The starting design was a 64-residue minibinder against the major pollen allergen Bet v 1-D/H. Its two helices lay against the target's long C-terminal helix, and its last strand paired with a target strand.

Target sequence: MVAGVLTQEFTSTVSVDRLWKAGVDDAHNLLPTLLPHIISSIEVLQGSGGPGTLKKFTFTNAETDYKHLTDRVDVYDAPNHIFKHSVIEGGLIGTKLKSYGFEVKVEAAEGGCLIKMKVEYDSIDGGFPTEEEAEKIIGEVVGMTKAVEGHLLANPGAYN

Starting sequence: MREYTLRLNAASIRRLRRFFDRYMGHLLDLLAAANGGDPEEAAEYREQLFDDFLRSFLSVRVRR

This is the structural model for those sequences.
Amino acid sequence: MVAGVLTQEFTSTVSVDRLWKAGVDDAHNLLPTLLPHIISSIEVLQGSGGPGTLKKFTFTNAETDYKHLTDRVDVYDAPNHIFKHSVIEGGLIGTKLKSYGFEVKVEAAEGGCLIKMKVEYDSIDGGFPTEEEAEKIIGEVVGMTKAVEGHLLANPGAYN
Amino acid sequence: MREYTLRLNAASIRRLRRFFDRYMGHLLDLLAAANGGDPEEAAEYREQLFDDFLRSFLSVRVRR
């Protein structure tokens, strides 16, 4: 088992509140509409957004190595804009990773917000991540976030 | 604990361009068309966003 963390951050001109509402609260509805060529559906299996909420992601049969994953909310801290969730089934579980999860923290910053992202993992073998594997995980996370940001910039009235 | 950053070579940039195009390209094309914008200005904006996307990978830290 090899535990590790990937972290990144970037800024946005979108407000903290809009990014939180679109990217966390409503993401299960919004992402399949923005990225139908990647995400077929996100089904809430139980819960209402707090810790213990389960969501099943079904992917459009594109360039992903897996067809689905089940995600569990671990932390939902709306006042501080901290959201943590873990993949508990599917995805890279059982092939590359024993466990993995994600954290996003959105902080107010001059002109918008600062988005801090973290991927925490326990790999099955000592070889994860290669540079290409890290690029893929980070690219998928950042790509989804950038799609939400793009939607908000194009639709100034959305999620006010 | 040790930290290091990802290196971005030409192959990495090509792979990241594909991710960017998949996640944002179609949406950005629709937004440019809907706003009636100059195609050259839209292309410049897309490249600025891709540069911003690449910069997010310069901040990636790997810790063990």
């Amino acid at each position: 088992m090899v535990a590790g963390v990937l972290t990144q951050e970037f800024t946005s001109t979108v407000s903290v509140d809009r990014l939180w509402k679109a990217g966390v609260d409503d993401a299960h509805n919004l992402l399949p509409t923005l990225l139908p060529h990647i995400i077929s559906s996100i089904e809430v299996l139980q819960g209402s957004g707090g810790p213990g909420t389960l969501k099943k992601f079904t992917f459009t049969n594109a360039e992903t190595d897996y067809k689905h994953l089940t995600d569990r909310v671990d932390v939902y801290d709306a006042p501080n804009h901290i959201f943590k969730h873990s993949v508990i089934e599917g995805g890279l579980i059982g092939t590359k990773l024993k466990s993995y999860g994600f954290e996003v923290k959105v902080e107010a910053a001059e002109g918008g917000c600062l988005i801090k992202m973290k991927v925490e993992y326990d790999s099955i073998d000592g070889g994860f991540p290669t540079e290409e594997e890290a690029e893929k995980i980070i690219g998928e996370v950042v790509g989804m976030t950038k799609a939400v940001e793009g939607h908000l910039l194009a639709n100034p009235g959305a999620y006010n | 604990m040790r930290e290091y950053t990802l290196r971005l070579n030409a192959a990495s940039i090509r792979r990241l361009r594909r991710f960017f195009d998949r996640y944002m390209g179609h949406l950005l094309d629709l937004l440019a068309a809907a706003n009636g914008g100059d195609p050259e200005e839209a292309a410049e904006y897309r490249e600025q966003l891709f540069d911003d996307f690449l910069r997010s990978f310069l901040s990636v830290r790997v810790r063990r």

The binder's Tyr23, Phe53 and Phe57 covered a largely nonpolar surface, flanked by salt bridges from its Arg15 and Asp52. All structures and outcomes here were computed, and none was measured.

## Variant 1: L27R, D52E, R61L

Leu27 rested on target Gly150, Asp52 formed a salt bridge with target Lys146, and Arg61 paired backbones with target Thr7. Changing all three was computed to be unfavorable, and the starting design was retained. No reliable binding mode emerged, leaving the cause open.

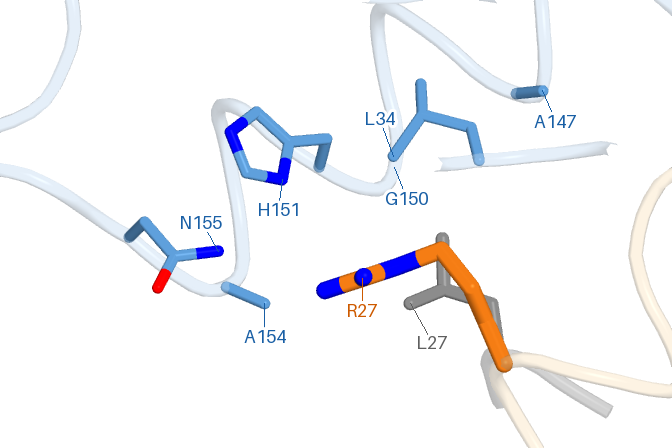
L27R near target Leu34, Ala147 and Gly150, with the old side chain gray, the new one orange and target residues blue. The close-ups each come from a single predicted structure, whose polar contacts are dashed; only those that persist from model to model count as bonds in the text.

## Variant 2: L6Y, L16V, Y23P

Binder Leu6 touched target Ala134, Leu16 grazed target Glu135, and Tyr23 nestled among target Leu35, Ile38, Glu140, Gly143 and Met144. This variant scored far below the starting design and could not be placed with confidence. Proline probably disrupted the first helix, though the other changes may have contributed.

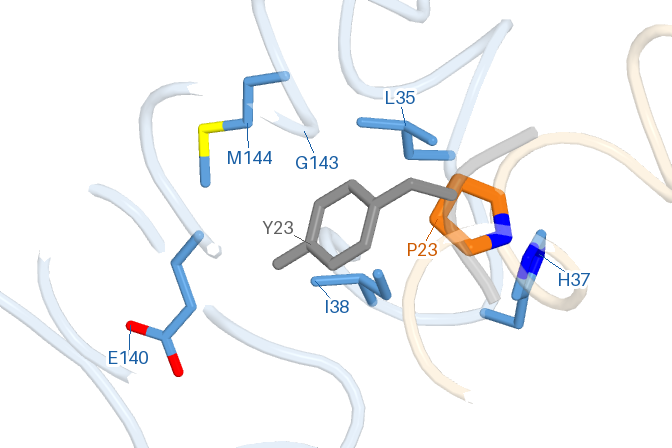
Y23P among target Leu35, Ile38 and Met144.

## Variant 3: V60I

Val60, in the loop before the binder's last strand, leaned on target Ile138. With isoleucine, the modelled interaction got weaker and the placement became uncertain. The loop may have lacked room for the extra carbon.

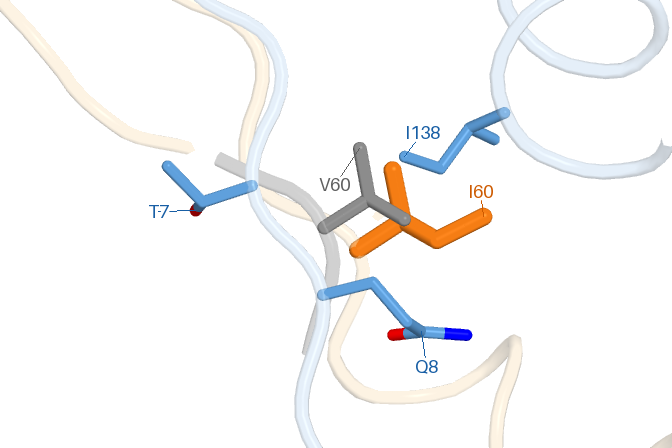
V60I beside target Thr7, Gln8 and Ile138.

## Variant 4: R63I

Arg63 shared a backbone hydrogen bond with target Val5. Isoleucine scored about level with the starting design and was not kept. The bond survived, as expected of one that needs no side chain.

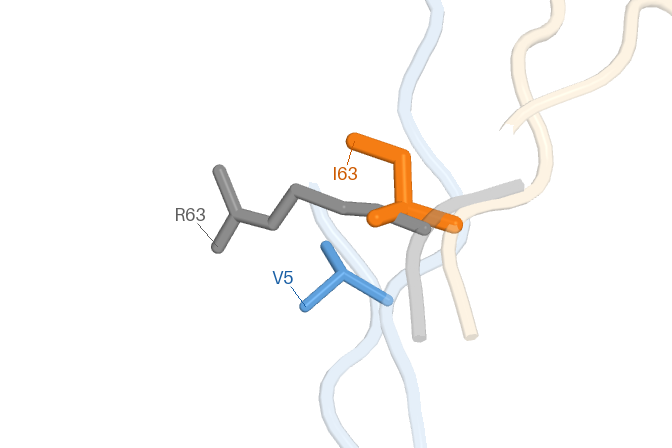
R63I opposite target Val5.

## Variant 5: M24L, F57M, S59G

Met24 touched target Lys146, Phe57 covered target Ile138 and Gly139, and Ser59 hydrogen-bonded to the backbone of target Glu9. The modelled interaction got much stronger, making this the best design so far.

Leu24 now met target Ala147, Met57 stretched across target Glu135, Ile138, Gly139 and Val142, and Gly59 only brushed the target strand. Flexible methionine may have followed the helix surface better than a rigid ring, and glycine may have relaxed the loop, but no change was tested alone.

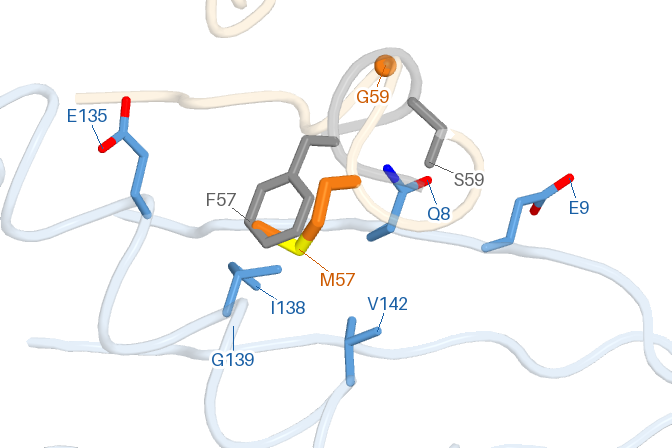
F57M and S59G near target Glu9, Ile138 and Val142.

## Variant 6: Y4R, Y23H, S56P

Tyr4 skimmed target Pro129, and Tyr23 filled its nonpolar patch. Ser56 touched target Phe10 and hydrogen-bonded to target Gln8 and Lys146. The variant scored far below the best design so far, with no dependable placement. Proline in the second helix and a more polar residue at position 23 were both plausible causes.

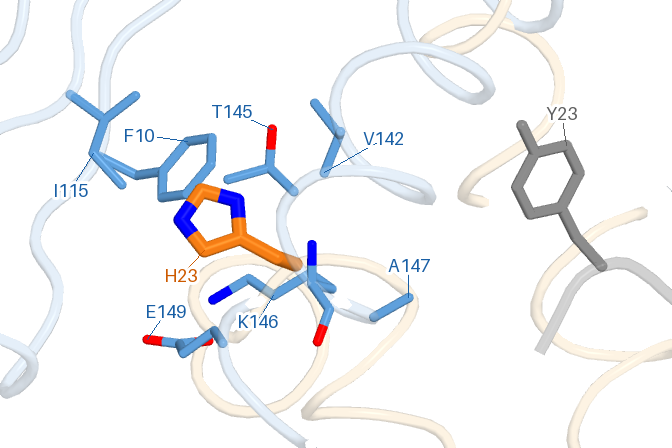
Y23H, with the variant laid onto the earlier design's pose and target Phe10, Val142 and Lys146 drawn.

## Variant 7: R7I

The binder's loop residue Arg7 made only glancing contact with target Glu131. The change was computed to be roughly neutral and was left behind. Isoleucine was just as peripheral, suggesting that this position contributed little.

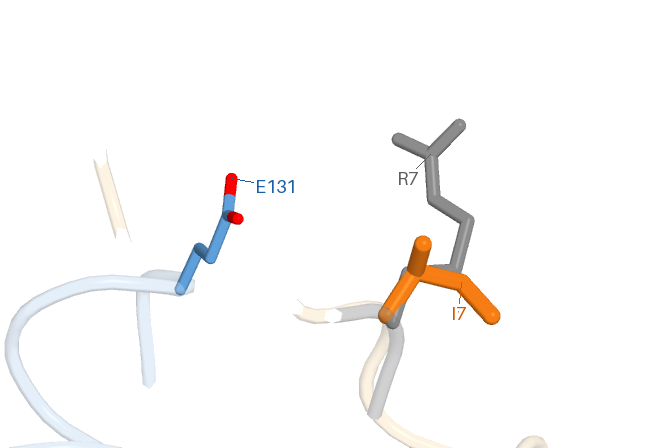
R7I near target Glu131.

## Variant 8: L6F, M57F, R64G

Binder Leu6 touched target Glu131 and Ala134, Met57 lay along the target helix, and Arg64 hydrogen-bonded to the backbone of target Pro129. Together the changes were computed to be strongly unfavorable.

Phe6 met target Ala134 and Glu135, but Phe57 missed target Val142 and Gly64 held no lasting contact. This fitted a preference for methionine at position 57 without proving it.

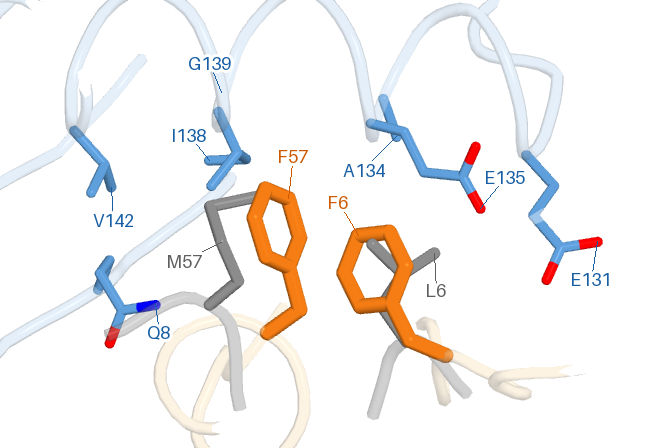
M57F and L6F along target Ala134, Glu135, Ile138 and Val142.

## Variant 9: Y23L

Tyr23 spanned target Leu35, Ile38, Glu140, Gly143 and Met144. Leucine left the modelled interaction about unchanged, so tyrosine stayed. Leu23 lost target Glu140 and Met144 but kept the others and made a backbone hydrogen bond with target His37. An aromatic ring was apparently dispensable.

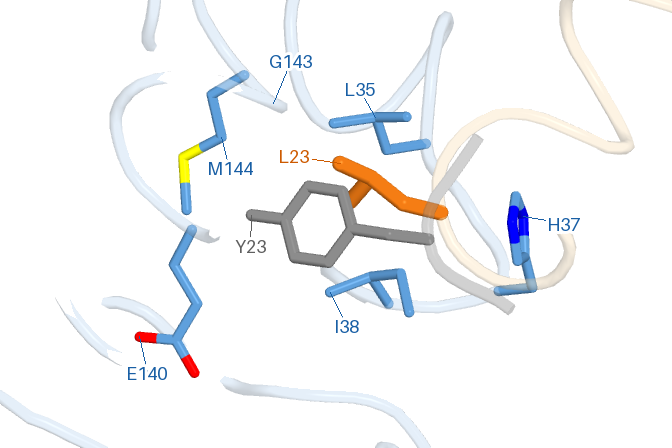
Y23L among target Leu35, His37, Ile38 and Gly143.

## Variant 10: R15I, R61I, V62P

Arg15 touched target Glu132 and formed a salt bridge with target Glu135. Arg61 paired with target Thr7, while Val62 contacted target Leu6 and Pro129. The modelled interaction got much weaker, and no convincing complex formed. Losing a positive charge beside the glutamates may have hurt, as may putting proline in the pairing strand.

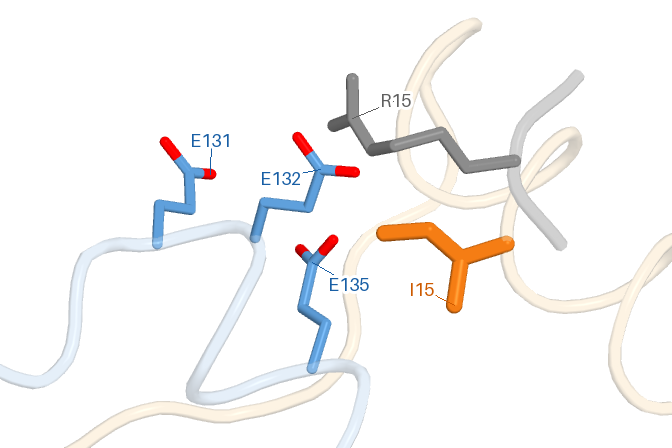
R15I facing target Glu131, Glu132 and Glu135.

## Variant 11: V60I

Val60, now next to Gly59, touched target Gln8 and Ile138. Isoleucine scored above the best design so far and was carried forward.

Ile60 itself contacted only target Ile138, but new hydrogen bonds involving the backbone linked Met57 to target Gln8 and Arg64 to target Phe128. The same change had been unfavorable in the starting design, so the changes of variant 5 probably let the loop accommodate it. A rejected change can deserve another try once its surroundings differ.

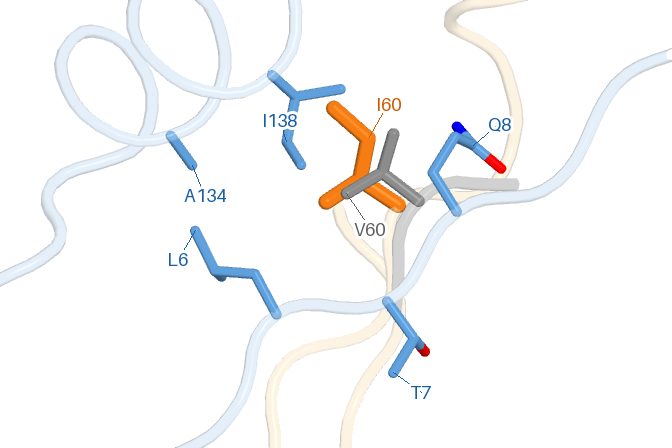
V60I near target Leu6, Gln8, Ala134 and Ile138.

## Variant 12: L24P

Leu24, in the first helix, sat against target Gly143 and Ala147. Proline was computed to be highly unfavorable, leaving the binder's position unresolved. Lacking a backbone amide hydrogen, it likely distorted the helix at the heart of the interface.

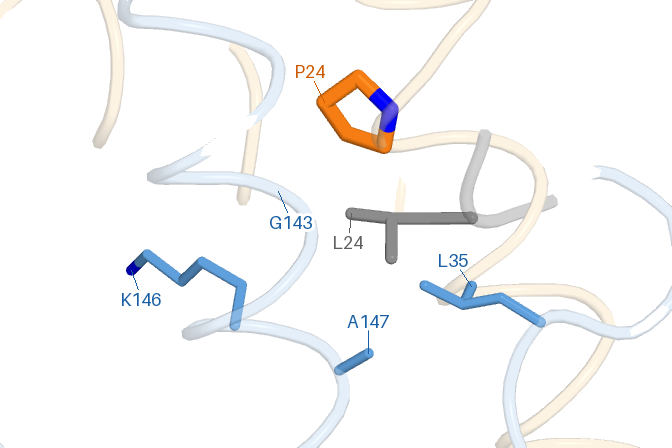
L24P beside target Gly143, Lys146 and Ala147.

## Variant 13: R61K

Arg61 held target Thr7 backbone to backbone. Lysine scored on a par with the best design so far and was not adopted. It preserved both the bond and the charge, which probably explained the tie.

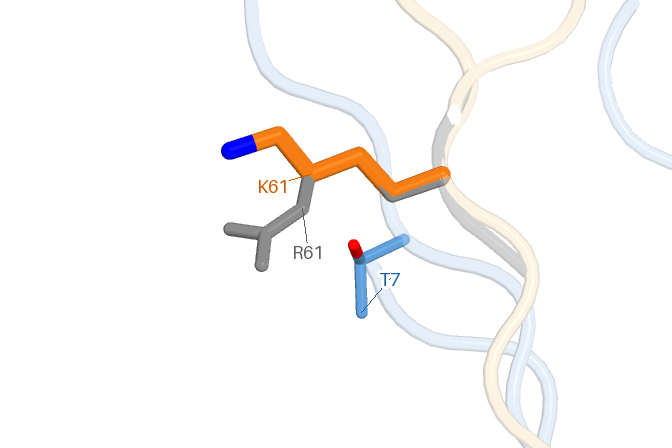
R61K opposite target Thr7.

## Variant 14: L16K, R22N, R61K

Leu16 lay against target Glu135, Arg22 had a backbone hydrogen bond with target His37 and a salt bridge with target Glu63, and Arg61 paired with target Thr7. The combination scored below the best design so far.

Lys16 gained a salt bridge to target Glu135, while Ser12 lost its hydrogen bond there. Asn22 made only a hydrogen bond to target Glu63. Since R61K alone was neutral, the cost probably arose at position 16 or 22.

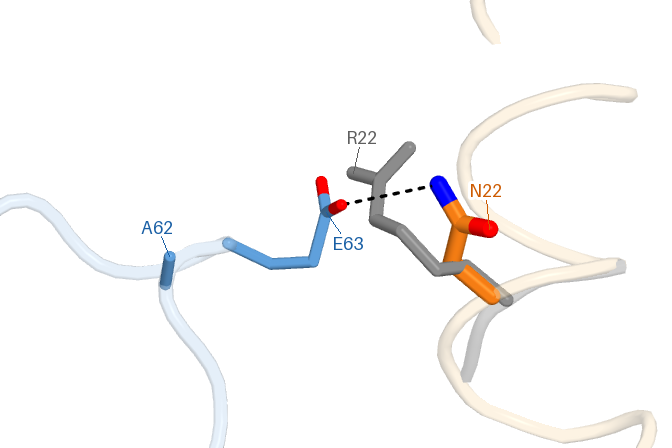
R22N near target Ala62 and Glu63.

## Variant 15: L27F

Leu27, in the first helix, touched target Leu34 and Ala147. Phenylalanine was computed to be favorable and was kept. It held both contacts and reached target Gly150, where the absence of a side chain likely left room for a flat ring. Elsewhere, Phe19 gained contact with target Lys136, and Phe53 with target Gly139.

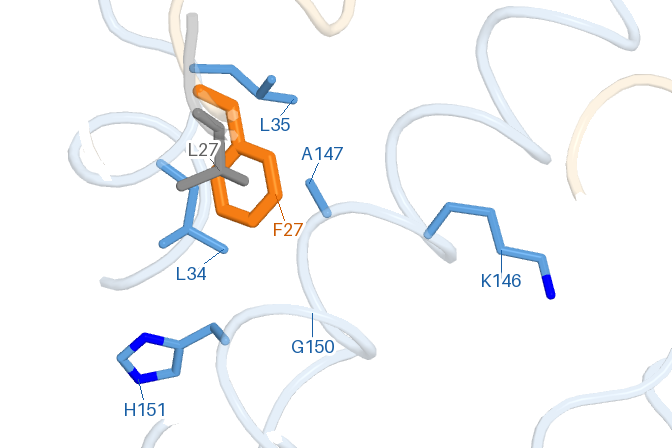
L27F against target Leu34, Ala147 and Gly150.

## Variant 16: F19I, Y23V, R63L

Phe19 covered target Lys136, Gly139 and Glu140, Tyr23 occupied its usual patch, and Arg63 paired with target Val5. The modelled interaction got weaker.

Ile19 traded target Glu140 for Glu135, Val23 no longer reached target Leu35, and Leu63 kept the strand pairing. Smaller, beta-branched residues may have suited the helix and its target surface less well, though their effects were not separated.

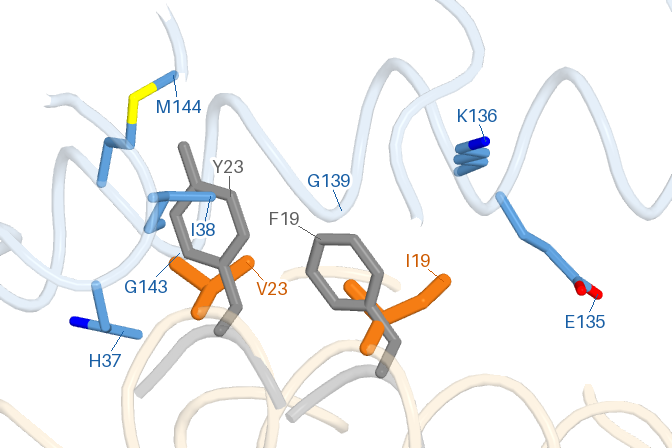
Y23V and F19I near target Ile38, Lys136, Gly139 and Met144.

## Variant 17: F53W

Phe53, in the second helix, rested on target Gly139 and Val142. Tryptophan scored far below the best design so far. It kept both contacts and added target Gly143, while Ile60 lost target Gln8. These contacts did not explain so large a drop, although the bigger ring may have crowded the interface.

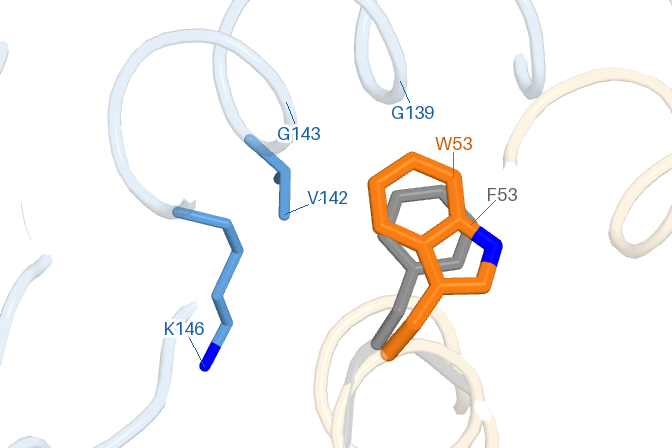
F53W against target Gly139, Val142 and Gly143.

## What the target wants

The best design overall was variant 15, which carried M24L, L27F, F57M, S59G and V60I. It scored far above the start and had a confidently predicted interface.

Final sequence: MREYTLRLNAASIRRLRRFFDRYLGHFLDLLAAANGGDPEEAAEYREQLFDDFLRSMLGIRVRR

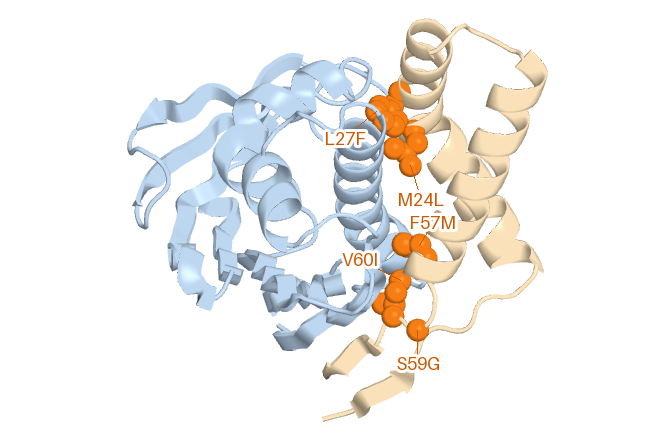
The final complex, with the target pale blue, the binder pale orange and the changed side chains as orange spheres.

The predictions favored nonpolar cover for the target helix around Gly139, Gly143, Ala147 and Gly150. On the binder, that meant phenylalanine at 19, 27 and 53, and tyrosine or leucine at 23. Leu24, Met57 and Gly59 were favored as a group, and Ile60 only in their company.

Around this core, the favored designs kept Arg15 by the target's glutamates and Asp52 by target Lys146. Binder positions 61 and 63 paired with the target strand through the backbone and tolerated lysine and isoleucine, respectively. The predictions argued against tryptophan at 53 and proline at 24 and, less directly, against proline elsewhere in the contacting helices or strand.